Reading a minibinder's interface with an MJ1316 domain protein

The starting design is a helical minibinder of 92 residues, and the model cannot settle on where it sits against its target, an MJ1316 RNA cyclic group end recognition domain-containing protein from an unclassified Massilia.

Target sequence: MTPIHEVVNRIVWDVDFGNAEFVIGYYDRVFKRVVRVSFERIRIERGQHFGFDLIGSDGEARMVPYHRVREVIRNGQLVWSRPTPD

Starting binder sequence: HLSRRERIVLFYRRFLQKFIERLKARYGELAPGAQRLFDEFEARFDRLVREVQADPQTLELQIQELGGQMFLAFEREFGVDTDEPIKEVANE

Backbone model:
């Protein structure tokens, strides 16, 4: 299984792979379901090694750990996933 | 001077140690069990560092994956939320 960190690195740094519309699905413990967000709302900060920032509509950042990520969708096609926990 | 590999190992060892201290502070009644589980993952971390002779970037990715496995294990075993302790350590 490709590590999620490697996939995110490709989105950011691989010009051909990254030139697409990405949607990230992560498990939200409050809503108890997978929530899908556009990668445009995600910020990868220097020094953050276990998660990314999700920018809300109020402009506030919330950290989402990488282990919460369940799926990566590129131009409407699933390109990465991991099993949903029981 | 520390090599890139050594800097990666030191950084993540310190990060994970700070994490367990924050977790125990937040969920104090779970501290003995939480420390035992952490010790198991620290042993796995040490083994990973010894056995993976790949370039530093590959080692870092494997350490990050091991860390994610540890966070999920804490949540499964103790029903705790690891997100805030991770964030607190990351913001130090």
């Amino acid at each position: 299984m490709t590590p999620i960190h490697e996939v995110v690195n490709r989105i950011v740094w691989d010009v051909d792979f990254g030139n697409a519309e990405f949607v990230i699905g992560y498990y939200d413990r409050v809503f108890k379901r997978v929530v899908r967000v556009s990668f445009e709302r995600i910020r990868i900060e220097r020094g953050q090694h276990f998660g990314f920032d999700l920018i809300g509509s109020d402009g506030e950042a919330r950290m989402v750990p990488y282990h919460r990520v369940r799926e990566v969708i590129r131009n409407g096609q699933l390109v990465w996933s991991r099993p949903t926990p029981d | 001077h520390l090599s890139r590999r050594e800097r990666i190992v030191l950084f993540y060892r310190r990060f994970l140690q700070k994490f367990i201290e924050r977790l125990k502070a937040r969920y104090g009644e779970l501290a003995p069990g939480a420390q035992r589980l952490f010790d198991e993952f620290e042993a796995r971390f040490d083994r990973l560092v010894r056995e993976v002779q790949a370039d530093p970037q590959t080692l870092e990715l494997q350490i990050q994956e091991l860390g994610g496995q540890m966070f999920l294990a804490f949540e499964r075993e103790f029903g705790v939320d690891t997100d805030e302790p991770i964030k607190e350590v990351a913001n130090e």

Every structure here is computed, and every change in binding reflects how a structure prediction model rates that variant's interface, with nothing measured. Each candidate makes one replacement in the parent, the leading design at that point. Replacements always refer to the binder.

What does L61F do to the starting design? L61 lies in the binder's third helix and, without a reliable pose, has no contacts that can be assigned. Predicted binding is greatly improved, and this candidate becomes the parent. F61 rests against target P3, H5, E6 and N9, at the beginning of a helix near the target's N-terminus. A broad, flat ring can cover a proline and a histidine in a way that a branched leucine cannot, which may give the binder a definite place to dock.

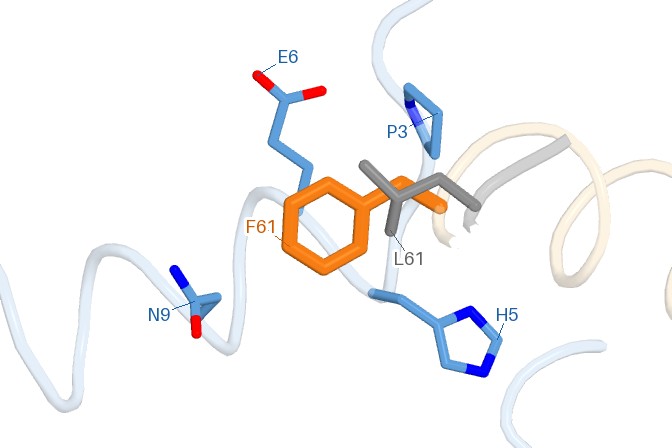
L61F beside target P3, H5, E6 and N9, with the old side chain in gray, the new one in orange and the target's residues in blue. In every panel, a dashed line is a polar contact in that particular model; the description keeps to bonds found in a majority of the models.

How does D81S fare? D81 sits in a binder loop, where it forms a salt bridge with target R29. The candidate underperforms in silico and is set aside. S81 only grazes target R29 and R68. Serine is polar but uncharged, so the likely cost is the lost attraction to these arginines.

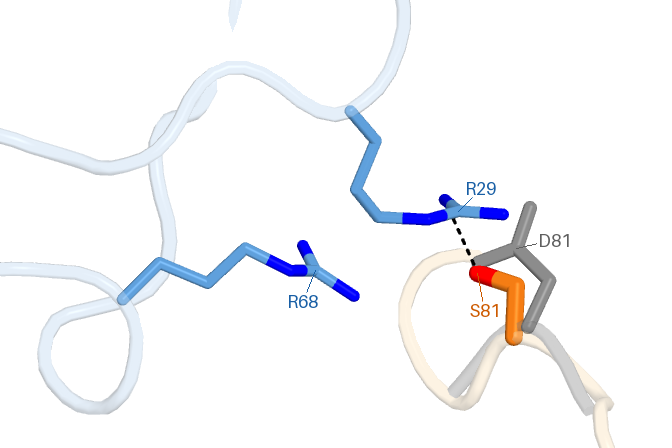
D81S with target R29 and R68.

What follows from E65V, one turn along the third helix from F61? Binder E65 leans on target P3, hydrogen bonds to the backbone of target I4 and pairs with the charge of target R82. The replacement is predicted to impair binding severely and is dropped. The model can no longer place the binder with confidence. Valine is short, can make neither polar interaction and is less at home in a helix, and any of these could contribute.

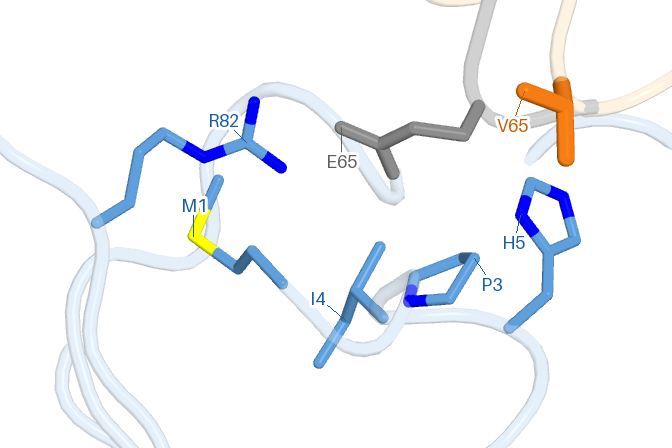
E65V with target M1, P3, I4, H5 and R82.

Does T82V make a difference? Binder T82, in the fourth helix, brushes target H67 and R68, and valine exchanges its hydroxyl for a methyl group. Predicted binding is essentially unchanged, so the parent stays. V82 is just as loosely engaged, although the pose shifts. Binder R4 gains a salt bridge to target E6, and binder F11 and Q57 meet target F50 and T2, respectively. Meanwhile binder Y12 leaves target H49, and F61 leaves target H5 and E6. These gains and losses may roughly cancel.

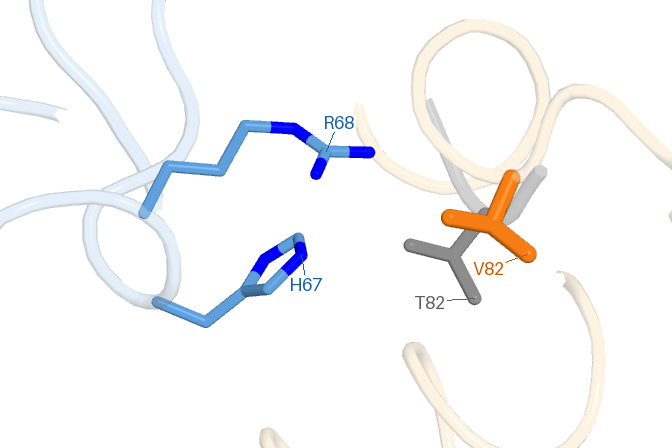
T82V with target H67 and R68.

What happens with F61M? The parent's phenylalanine covers target P3, H5, E6 and N9, and methionine offers a flexible hydrophobic chain in its place. Predicted binding is sharply reduced, and F61 is kept. As with the starting leucine, no dependable pose emerges. Hydrophobicity alone seems insufficient on this patch, which points to the shape and rigidity of the ring.

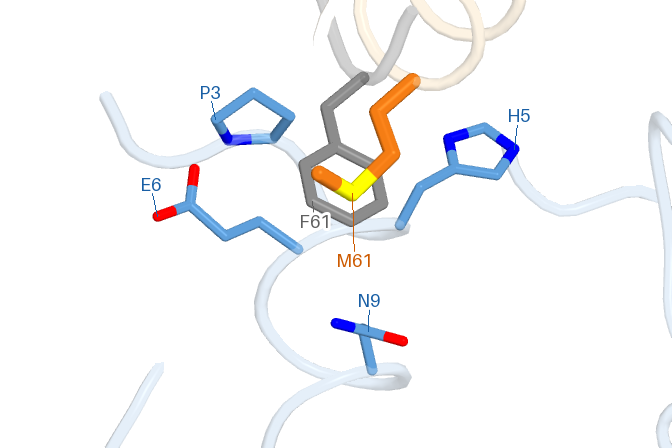
F61M with target P3, H5, E6 and N9.

How does the design respond to D83P? Binder D83, in the fourth helix, bridges to target R29 and R68 and lies against target P65. This candidate underperforms badly in silico and goes no further. Its placement on the target becomes uncertain. Proline removes the negative charge and also restricts the backbone, so the loss could come from the missing salt bridges, a change in the helix, or both.

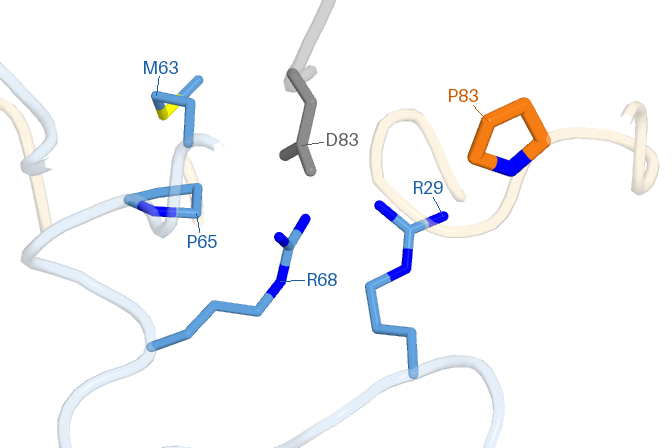
D83P, with the variant laid onto the earlier design's pose, beside target R29, M63, P65 and R68.

What is the effect of E75Y? From the third helix, binder E75 makes salt bridges with target R29 and R68 and a hydrogen bond with target H67. Predicted binding falls steeply, and the glutamate stays. The model again finds no convincing arrangement of the two proteins. Tyrosine can hydrogen bond, but it is neutral and bulky, and probably cannot stand in for a carboxylate positioned among these polar side chains.

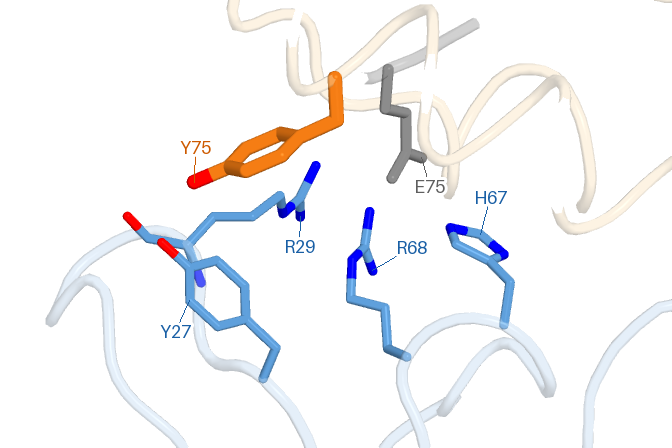
E75Y with target Y27, R29, H67 and R68.

Where does F61W leave the design? It puts a larger ring system where phenylalanine meets target P3, H5, E6 and N9. In silico the candidate performs about as well as the parent, which is retained. W61 touches the same target residues. The patch appears to accept either aromatic side chain, with no evident reward for extra size.

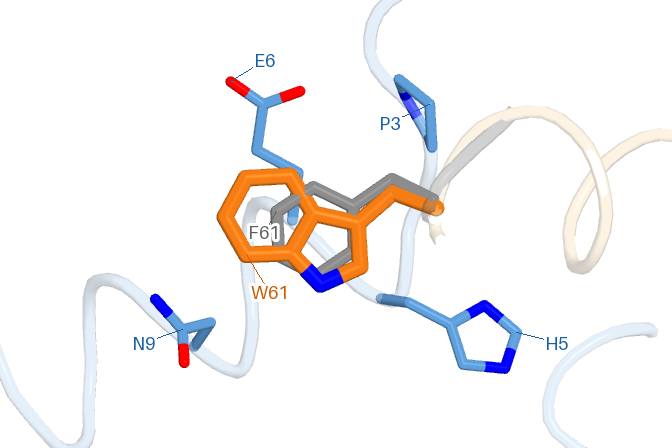
F61W with target P3, H5, E6 and N9.

What comes of G68I? Binder G68, in the third helix, has no side chain and only skims target F50 and H67. The replacement is predicted to improve binding substantially, and L61F/G68I becomes the parent. I68 nestles against target H5, Y66 and H67. Binder T82 gains a hydrogen bond to target H67, while binder E65 gives up its bond to the target I4 backbone. Isoleucine probably fills a gap among the target's rings, and replacing glycine may also steady the helix.

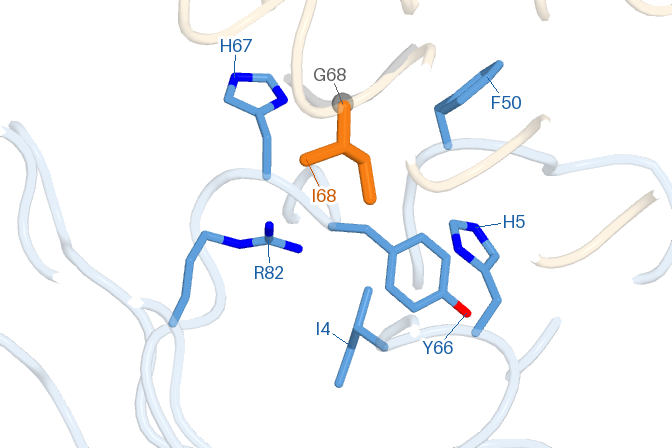
G68I with target I4, H5, F50, Y66, H67 and R82.

Does it matter if E75D shortens a side chain while keeping its charge? In this parent, binder E75 hydrogen bonds to target H67 and forms a salt bridge with target R68. Predicted binding is much reduced, and the candidate is discarded. D75 pairs with target R29 and R68 but lacks the bond to H67. Other contacts rearrange: binder Q64 gains a hydrogen bond to the target H49 backbone, for instance, while F61 loses target N9 and binder E65 loses target R82. Together with the tyrosine result, this suggests that the position needs both the charge and the reach of glutamate.

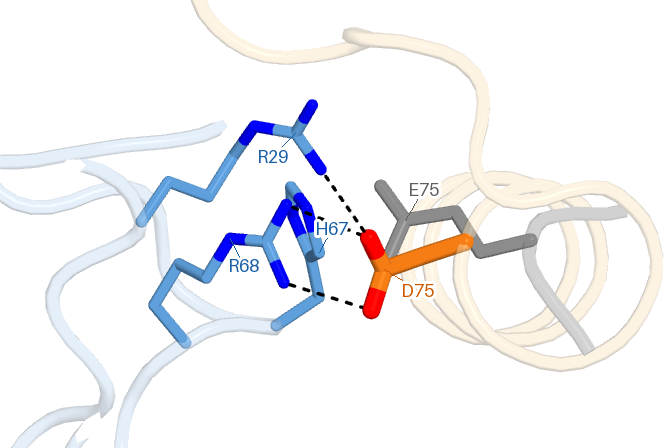
E75D with target R29, H67 and R68.

How does F61L behave now that I68 is present? It restores the original leucine where phenylalanine spans target P3, H5, E6 and N9. The candidate underperforms the parent in silico, so F61 remains. L61 reaches target H5 and E6 but misses P3 and N9. Binder L16 and L72 pick up target F50 and R82, respectively, but binder E65 loses its salt bridge and I68 loses target Y66. The binder can now be placed with leucine here, presumably thanks to I68, yet the ring still seems to cover the patch better.

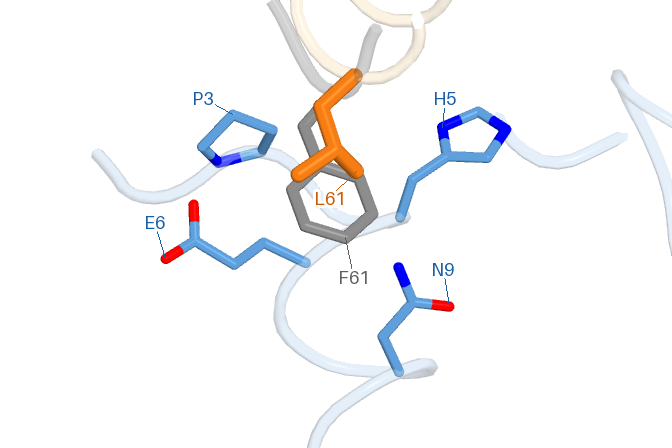
F61L with target P3, H5, E6 and N9.

What about F11G, in the binder's first helix? F11 rests against H49 in a target loop. The replacement is predicted to impair binding heavily and is not adopted. G11 scarcely reaches H49. Binder F15, L16 and Q64 find new contacts with that loop, but binder Y12 loses its hydrogen bond to target H49, and binder F61 and E65 both come away from target P3. Removing the ring probably takes support from the histidine, and glycine may loosen the helix as well.

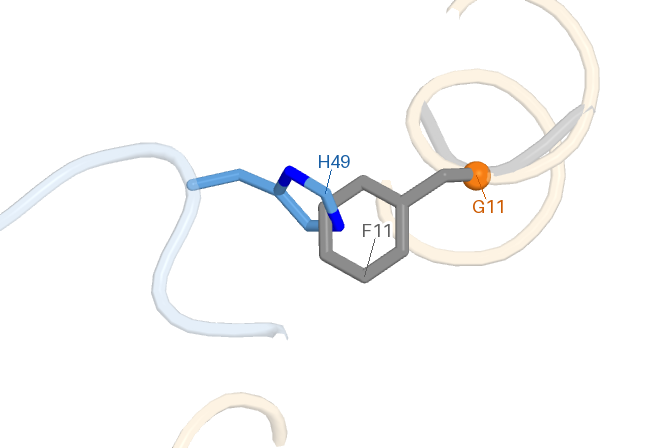
F11G, with the old binder laid onto the new pose, beside target H49.

What does A90E bring about? A90 lies near the end of the binder's fourth helix and makes no consistent contact with the target. Predicted binding is improved, and L61F/G68I/A90E becomes the parent. E90 lies along target Q48 and H49 and hydrogen bonds to the backbone of H49 and F50, as well as to the H49 side chain. Binder Y12 gives up its own hydrogen bond to H49. The long glutamate appears to span a gap that alanine cannot, offering its carboxylate to the loop's hydrogen bond donors.

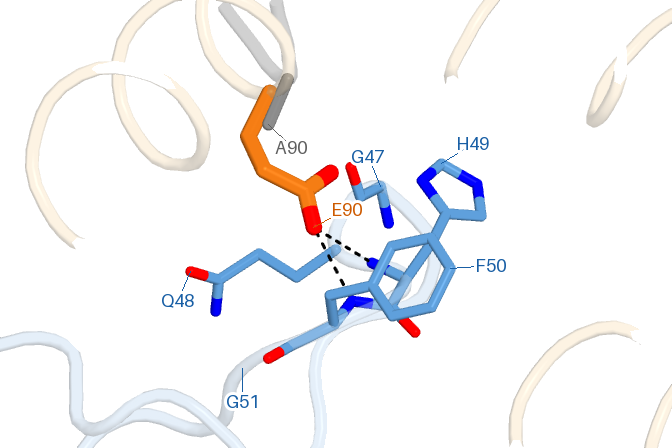
A90E with target G47, Q48, H49, F50 and G51.

How does F61L fare with both I68 and E90 in place? The phenylalanine still contacts target P3, H5, E6 and N9. Predicted binding drops markedly, and the parent is kept. L61 again meets only H5 and E6, while binder L72 gains target R82 and binder D83 slips off target P65. The hold on the H49 loop apparently cannot substitute for the ring, though the contacts do not explain why the penalty is larger this time.

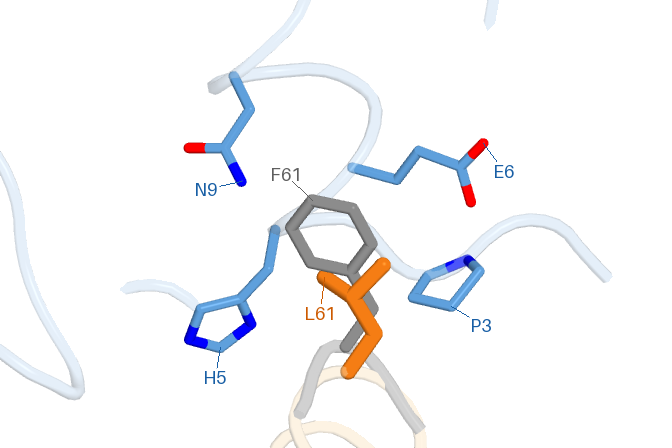
F61L in the design carrying I68 and E90, with target P3, H5, E6 and N9.

What results from E90D? Binder E90 touches target Q48 and H49 and hydrogen bonds to H49 and the loop backbone. This candidate falls far below the parent in silico and is left behind. D90 hardly contacts H49 and makes none of those bonds. Binder Y12 recovers its bond to target H49, but among other shifts F61 loses target N9 and binder E65 loses target R82. Since the charge is the same, the likely problem is that aspartate, like alanine, is too short.

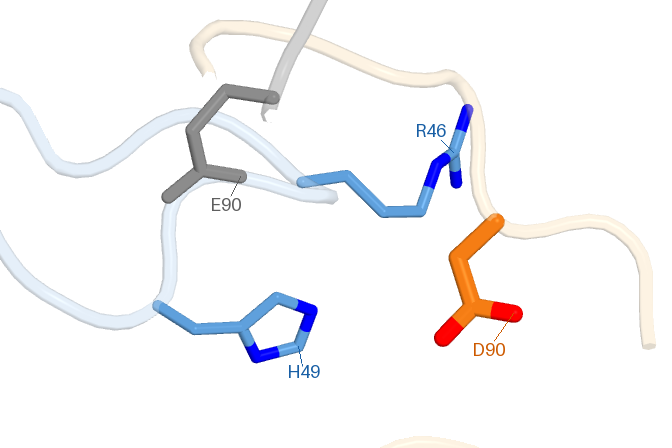
E90D, with the old binder laid onto the new pose, beside target R46 and H49.

And how does F61A turn out? It leaves a methyl group where the ring lies across target P3, H5, E6 and N9. Predicted binding is greatly reduced, so phenylalanine stays. A61 retains only a faint contact with target E6. Binder Q64 gains a hydrogen bond to the target H49 backbone, but binder D83 loses target P65 and E90 loses its bond to the H49 side chain. Alanine probably leaves the patch uncovered, consistent with the preference for an aromatic ring at this position.

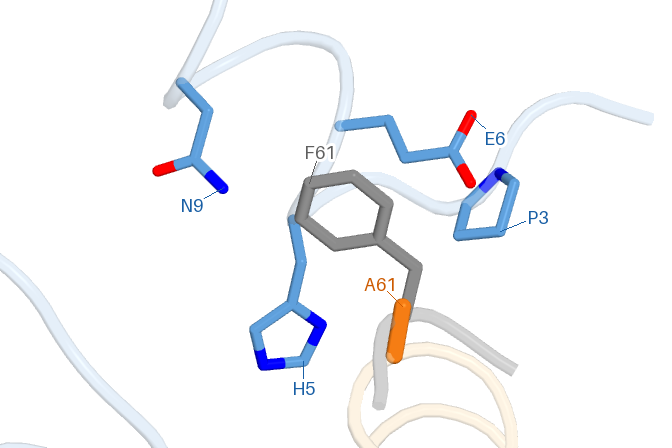
F61A with target P3, H5, E6 and N9.

The best design overall is L61F/G68I/A90E, which far outperforms the start in silico and has a confidently modelled interface.

Final binder sequence: HLSRRERIVLFYRRFLQKFIERLKARYGELAPGAQRLFDEFEARFDRLVREVQADPQTLEFQIQELGIQMFLAFEREFGVDTDEPIKEVENE

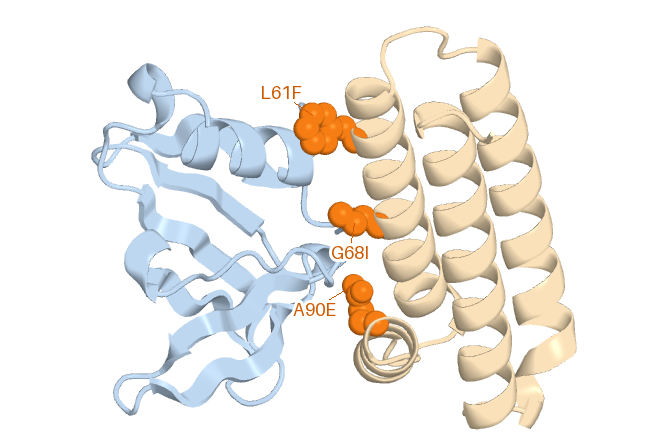
The whole final complex, with the target in pale blue, the binder in pale orange and the side chains that differ from the start as orange spheres.

For this target, the predictions favor a hydrophobic face on the binder's third helix. Position 61 calls for an aromatic ring, phenylalanine or tryptophan, over target P3, H5, E6 and N9. Position 68 favors isoleucine over glycine amid target H5, F50, Y66 and H67. Binder F71 and L72 extend this face toward H67, although neither was varied.

Around that face, the predictions favor well-placed acids: binder E65 for target R82, binder E75 and D83 for target H67 and R68, and binder D81 for target R29 and R68. The target's Q48 to F50 loop is best served by a glutamate at binder position 90 and a retained F11, with binder Y12 and F15 alongside. Binder position 82 tolerated valine in the one early parent where it was tried.

The changes to avoid, as modelled, are a non-aromatic side chain at 61, glycine at 11 or 68, neutral replacements for the interface acids, and shortening E75 or E90 to aspartate, which keeps the charge but appears to lose the necessary reach.